Biochemist: The target is a DUF2281 domain-containing protein from Chloroflexota: MAVAQPSVMFYEILDFLASLPTPEQIIAFKPSETLDQRLYYLLDQNQHDALTDEERSELDEFLRMNHFMNMLKIRMREKLAAS

The starting binder is a nanobody: QVQLVESGGGLVQAGGSLRLSCAVSGRSFRGLSVGWFRQAPGKEREFVAGINGVLGDKYVADSAKGRFTISRDNAKNSVYLQMDSLKPEDTALYYCAAPRFVFFFIQPDEDDYDYWGQGTQVTVSS

Co-folded model of the target and the binder:
Amino acid sequence: MAVAQPSVMFYEILDFLASLPTPEQIIAFKPSETLDQRLYYLLDQNQHDALTDEERSELDEFLRMNHFMNMLKIRMREKLAAS
Amino acid sequence: QVQLVESGGGLVQAGGSLRLSCAVSGRSFRGLSVGWFRQAPGKEREFVAGINGVLGDKYVADSAKGRFTISRDNAKNSVYLQMDSLKPEDTALYYCAAPRFVFFFIQPDEDDYDYWGQGTQVTVSS
């Protein structure tokens, strides 16, 4: 069984973080409009129990990356508040 | 396009309670983050509380902690701000707002919110 390729969202976040953003830039980070529309689609399909297996895997990755970024943003807000 | 409609404002005595509602229409409510802001006369609009649409994480401004509770009801496409132990300083026009992006955590900066309701007046008398 081949290892699943990471999503475009994973690489978008990876490239962003590799640019060495400031805490303020991290807090302000937003995905592309295309990726956001994709997330809308996947959430809507999930609400209607209409996801394919591949779409389920993609949605799960979106949720993990969303959680990761939210936690990172929390840490950045804490960092700025401590300075 | 997203439409936000606030309700539940009114006149209440200090120490009282109100529940504000923000009804969302025009696109899927699931995944939509909602924030509550308020603006008192002569003051800048300020963040009160927010709820993340994907994971349901909440963030309440320090001025409202312990007194205000934010919640969401996906079946009714609504977000609620329960306001307890109200003070005259809470008198303001209260707005709900939503960003156009689903992905992000609660942002206290009003510039990150693209859709705004008309506001509902809360007046707290002594």

How does it sit on the target?

Structural biologist: It has no reliable placement. All structures and outcomes here are computed predictions, not laboratory measurements. Numbering runs sequentially along each chain, not by an antibody scheme, and every mutation is in the binder.

Biochemist: What do Arg30Tyr in CDR1, Leu55Phe in CDR2 and Phe105Val in CDR3 do?

Structural biologist: The design ranks about level with the start, which stays. Tyr30 grazes target Leu43, Phe55 rests on target Leu63, Arg64 and His67, and Val105 meets target Asn70 and Lys73, with no net benefit.

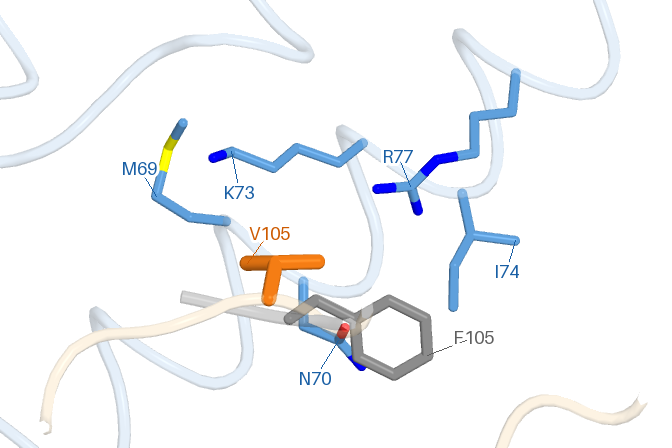
Phe105Val is shown near target Asn70 and Lys73, with the old side chain gray, the new one orange and target residues blue. Here and below, any dashes link polar atoms that lie close in one sampled model; only those that persist from model to model count as bonds in the text.

Biochemist: And Asn52Gln in CDR2 with Pro108Leu in CDR3?

Structural biologist: That ranks higher and becomes the best design so far. Gln52 brushes target Asn66 and Asn70, while Leu108 lies against target Arg77. Leucine may suit arginine's hydrocarbon stem, but either mutation could be responsible.

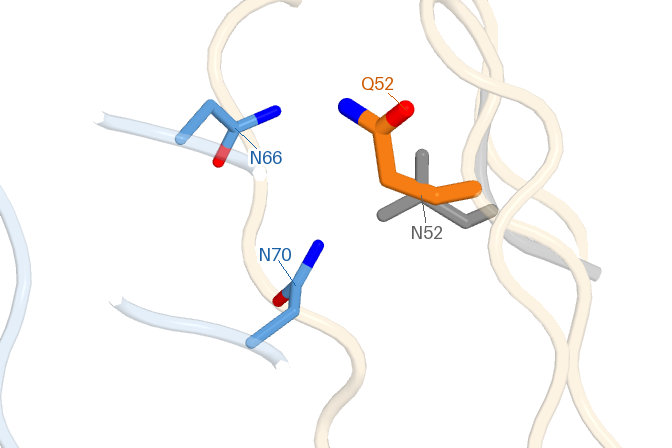
Asn52Gln is shown with target Asn66 and Asn70.

Biochemist: Building on that, what about Gly31Leu in CDR1, with Phe103Leu and Phe105Asn in CDR3?

Structural biologist: They are predicted to impair binding and are dropped. Gly31 hardly reached the target, but Phe103 sat among target Met9, Pro31, Leu39 and Phe62, and Phe105 against a patch including target Phe29 and Met69. The placement becomes uncertain, perhaps because both rings go at once.

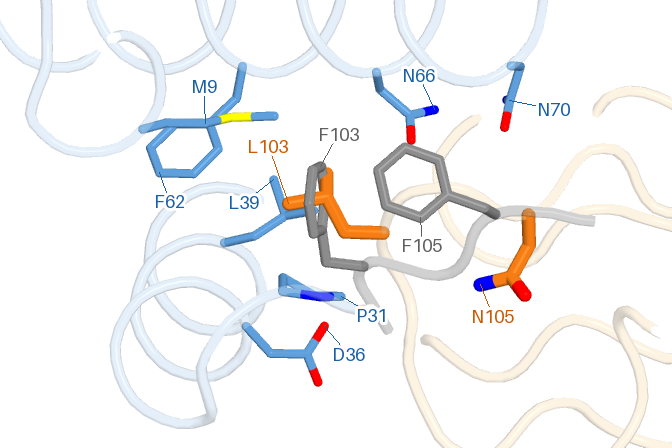
Phe103Leu and Phe105Asn appear with target Pro31, Phe62 and Asn70.

Biochemist: How about Gly31Asp, Val102Ile and Phe105Glu?

Structural biologist: This also scores below the best design so far. Val102 in CDR3 lay against target Leu39 and Tyr40, with a backbone hydrogen bond to Asp36. No dependable pose remains. A charge in Phe105's partly greasy site may contribute.

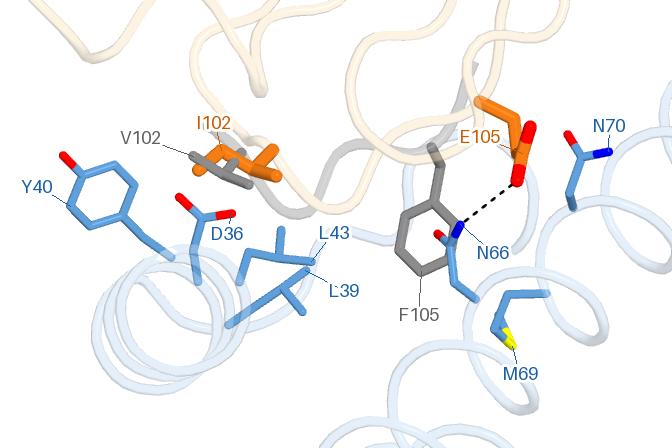
Phe105Glu and Val102Ile appear with target Leu39, Tyr40 and Met69.

Biochemist: What happens with Pro99Arg and Phe103Leu, both in CDR3?

Structural biologist: The design ranks far higher, and both are kept. The pose shifts: Leu103 retains target Pro31, Leu39, Phe62 and Asn66 but gives up Met9 and Asp36. Binder Gln52 gains hydrogen bonds to target Asn66 and Asn70. Position 99 has no consistent contact before or after, so removing proline might act through loop shape, though its share is unknown.

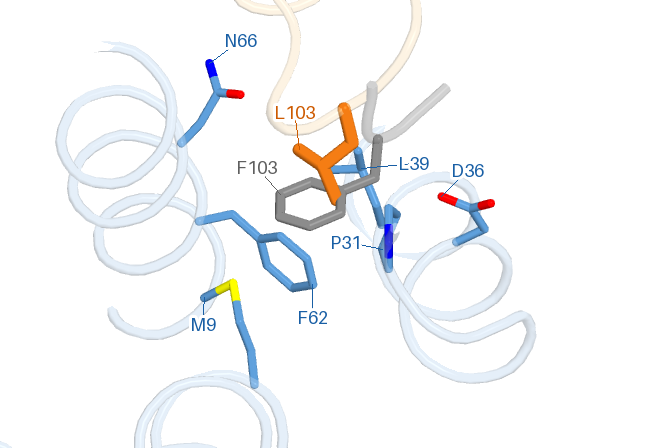
Phe103Leu is drawn among target Pro31, Leu39 and Phe62.

Biochemist: From there, Arg30Ser, Lys58Thr and Ile106Thr?

Structural biologist: A much weaker binder is expected, so none stays. Ser30 skims target Gln47, position 58 in CDR2 loses its faint touch on target Met71, and Thr106 in CDR3 keeps target Asn70 while adding Lys73. Elsewhere, binder Arg100 gains a salt bridge to target Asp36, but lost CDR2 contacts may outweigh it.

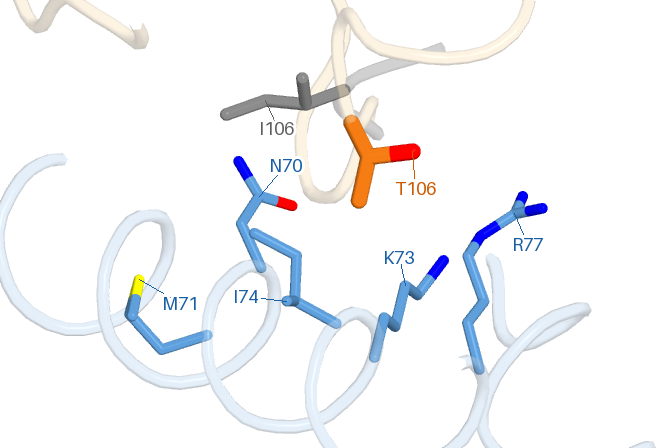
Ile106Thr is shown beside target Asn70 and Lys73.

Biochemist: What about Phe105Asn with Asp109Glu in CDR3?

Structural biologist: The pair ranks lower and is discarded. Phe105's backbone hydrogen bond to target Asn70 and Asp109's salt bridge to target Arg77 both fade to glancing contacts. Glutamate keeps the charge, but its extra length may misplace it.

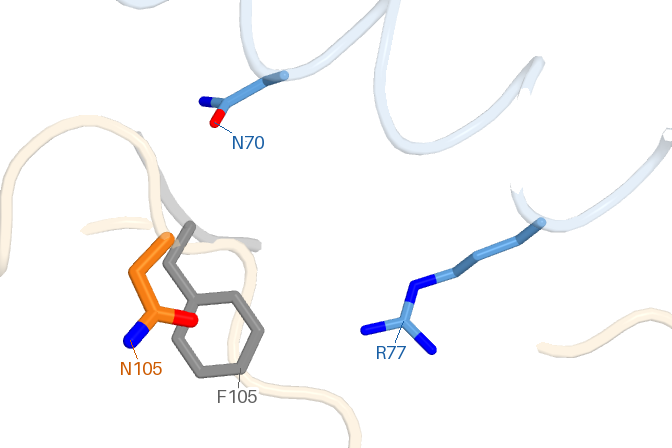
Phe105Asn appears with target Asn70 and Arg77.

Biochemist: And Phe105Asn with Ile106Thr?

Structural biologist: These are expected to reduce affinity and are set aside. Asn105 keeps the backbone bond, and Thr106 adds target Lys73. The cost may lie in CDR2, where Gln52 and Asp57 lose hydrogen bonds to target Asn70, and Leu55 leaves target Leu39.

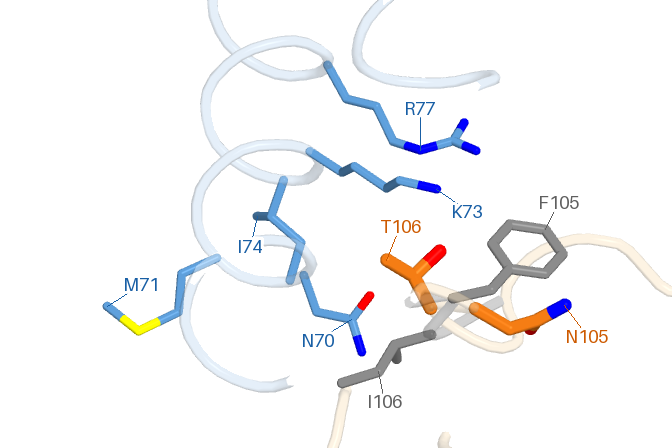
Ile106Thr and Phe105Asn are drawn near target Asn70 and Lys73.

Biochemist: How does Ile106Thr fare with Asp109Glu?

Structural biologist: It scores far below the best design so far. Position 106 still rests on target Asn70, but the salt bridge to target Arg77 disappears again. That suggests aspartate fits better, although Asp109Glu is not isolated.

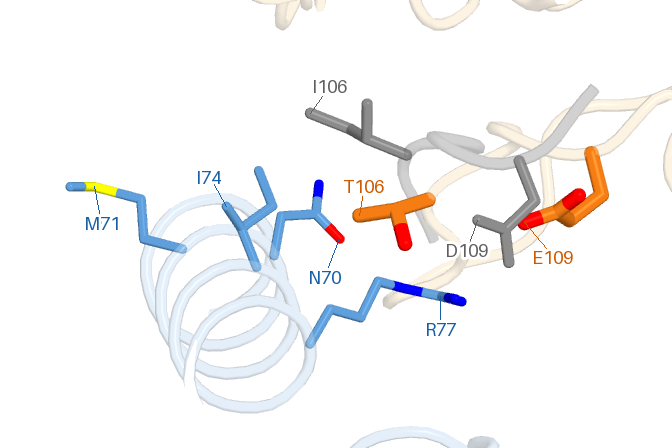
Ile106Thr and Asp109Glu appear with target Asn70 and Arg77.

Biochemist: And Ile106Thr with its neighbour Gln107Leu?

Structural biologist: That ranks lower, so neither is kept. Thr106 adds target Lys73, and position 107 has no lasting contact either way. Binder Tyr59 gains a hydrogen bond to target Asn70, while binder Gln52 and Asp57 lose bonds to target Asn70 and His67 respectively, possibly a poor exchange.

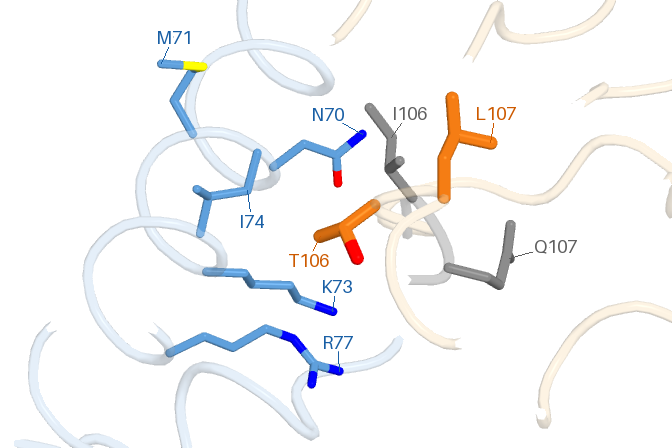
Ile106Thr and Gln107Leu are shown with target Asn70 and Lys73.

Biochemist: What does Ile106Phe do alone?

Structural biologist: It is predicted to improve binding and is carried forward. Both side chains lie against target Asn70. A flat ring might cover that surface better, but the unchanged contacts don't explain the gain.

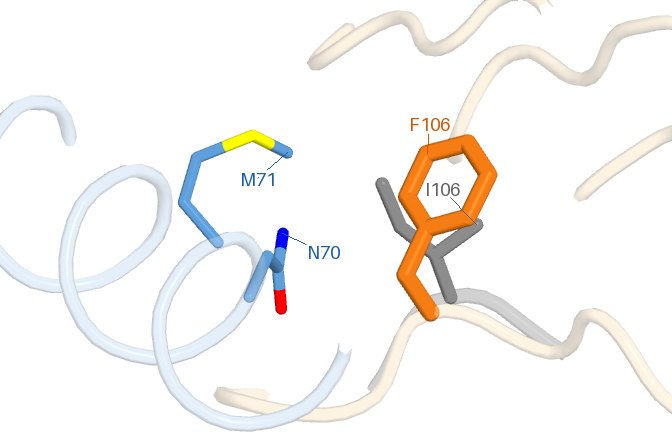
Ile106Phe is drawn beside target Asn70 and Met71.

Biochemist: What about Asp57Ser, Phe106Trp and Leu108Ile?

Structural biologist: This trial ranks much lower and is dropped. Ser57 keeps hydrogen bonds to target His67 and Asn70, but loses aspartate's charge and its packing against His67. Trp106 reaches target Ile74, while position 108 moves from Ile74 to target Arg77. Binder Phe104 also leaves target Met65. Any of these could matter.

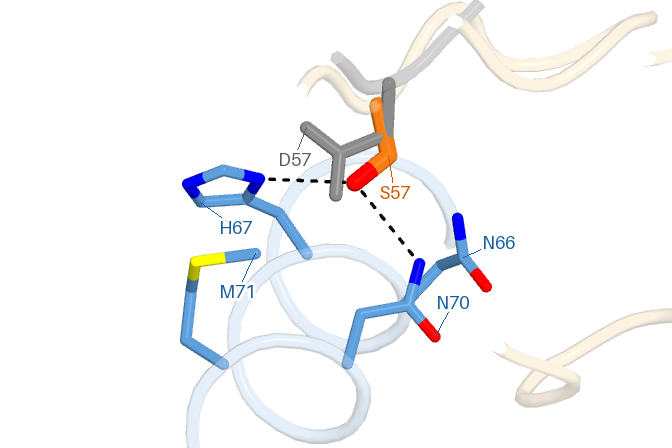
Asp57Ser appears with target His67 and Asn70.

Biochemist: And Leu55Gly, Phe105Asn and Phe106Thr?

Structural biologist: Together they score above the best design so far, and all are kept. Gly55 gives up leucine's packing on target Leu39, Leu63 and Asn66, only grazing Leu63, which binder Val54 now covers. Asn105 keeps the backbone bond to target Asn70, Thr106 adds target Lys73, and binder Tyr59 engages Asn70. Asn105 with Thr106 ranked lower when Leu55 was present, so glycine may let CDR2 settle in a way that suits them.

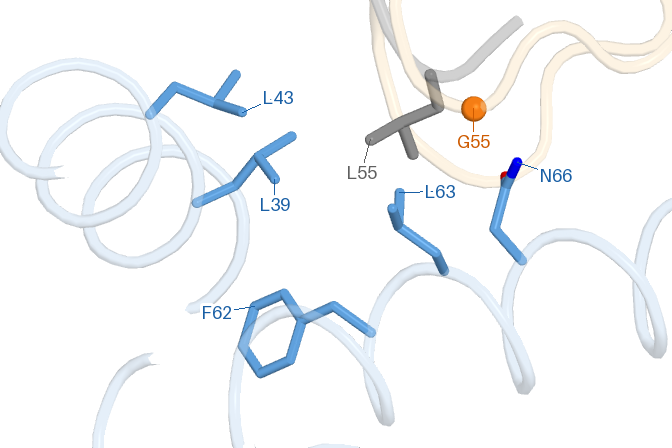
Leu55Gly is shown with target Leu39, Leu63 and Asn66.

Biochemist: What comes of Leu103Gln with Leu108Thr?

Structural biologist: They are expected to reduce affinity sharply and are rejected. Gln103 hydrogen-bonds to the backbone of target Phe62, but loses Pro31 and puts an amide in a largely hydrophobic pocket. Thr108 scarcely reaches target Arg77, where leucine packed. Both sites plausibly prefer nonpolar bulk.

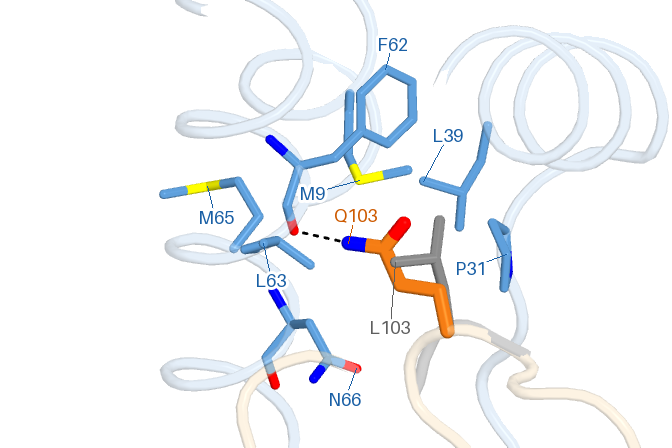
Leu103Gln is drawn among target Met9, Pro31, Leu39 and Phe62.

Biochemist: How about Val54Arg and Asp57His in CDR2?

Structural biologist: The result ranks far lower, and neither stays. Arg54 keeps target Leu43 but loses Leu63, bringing charge to a greasy patch that valine spanned. His57 preserves the packing and hydrogen bond with target His67, so any cost there might reflect the lost negative charge.

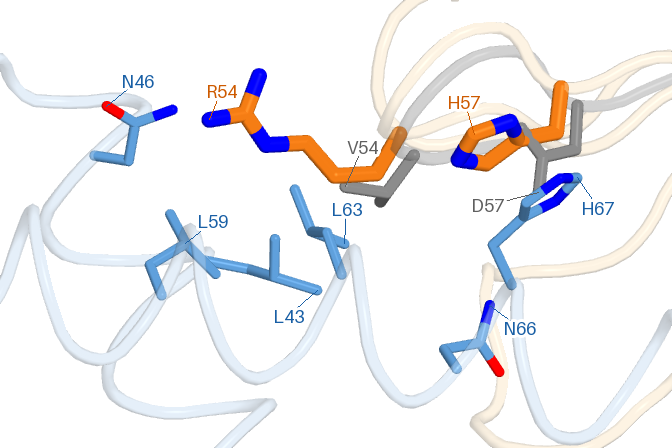
Val54Arg and Asp57His appear with target Leu43, Leu63 and His67.

Biochemist: And Gly31Leu with Gln107Leu?

Structural biologist: A stronger binder is expected, and both are kept. Gly31 only brushed target Tyr40, whereas Leu31 makes hydrophobic contact with target Leu43. Position 107 still has no steady partner. Binder Phe104 gains target Lys30, though Leu103 loses target Phe62 and Gln52 its bond to target Asn66. Leu31 offers a plausible explanation, but the effects are not separated.

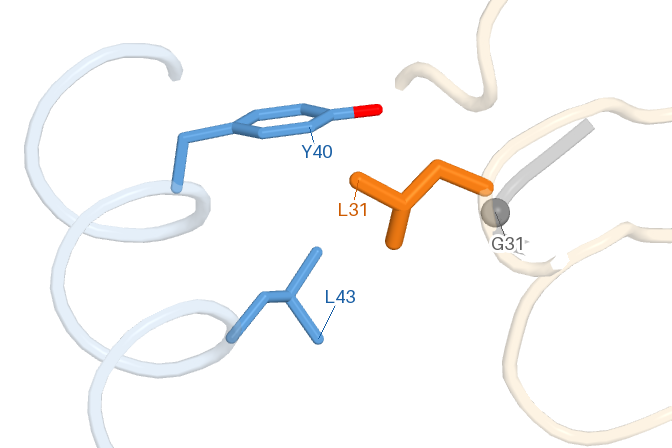
Gly31Leu is shown beside target Tyr40 and Leu43.

Biochemist: Which design is best overall?

Structural biologist: That one, which ranks far above the start and has a confidently predicted interface. It carries Gly31Leu, Asn52Gln, Leu55Gly, Pro99Arg, Phe103Leu, Phe105Asn, Ile106Thr, Gln107Leu and Pro108Leu.

Its sequence is: QVQLVESGGGLVQAGGSLRLSCAVSGRSFRLLSVGWFRQAPGKEREFVAGIQGVGGDKYVADSAKGRFTISRDNAKNSVYLQMDSLKPEDTALYYCAARRFVLFNTLLDEDDYDYWGQGTQVTVSS

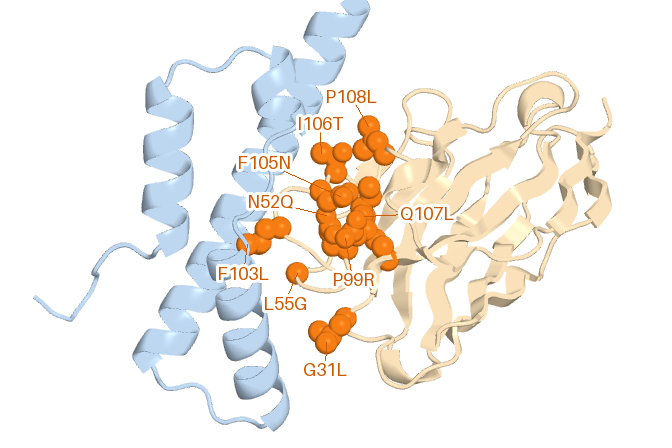
The final complex shows the target in pale blue and the binder in pale orange, with mutated side chains as orange spheres.

Biochemist: So what does this target want from a binder?

Structural biologist: The predictions favor hydrophobic cover on a mostly helical surface, led by CDR3. Phe101 lies on target Leu39 and Leu63, and Leu103 against target Met9, Pro31 and Leu39. Phe104 fills a patch including target Ile13, Phe29 and Met69. Nonpolar Leu31 and Val54 cover target Leu43, and Leu108 meets target Arg77.

Polar contacts complete the modelled interface: Arg100 pairs with target Asp36, Asp57 bonds to target His67, and Tyr59 and the Asn105 backbone bond to target Asn70. Positions 105 and 106 depend on context, with phenylalanines favored alongside Leu55, and asparagine and threonine doing well alongside Gly55.

The predictions disfavor designs with polar replacements at 54, 103 or 108, or substitutes for Asp57 or Asp109, although each of these warnings rests on combined mutations.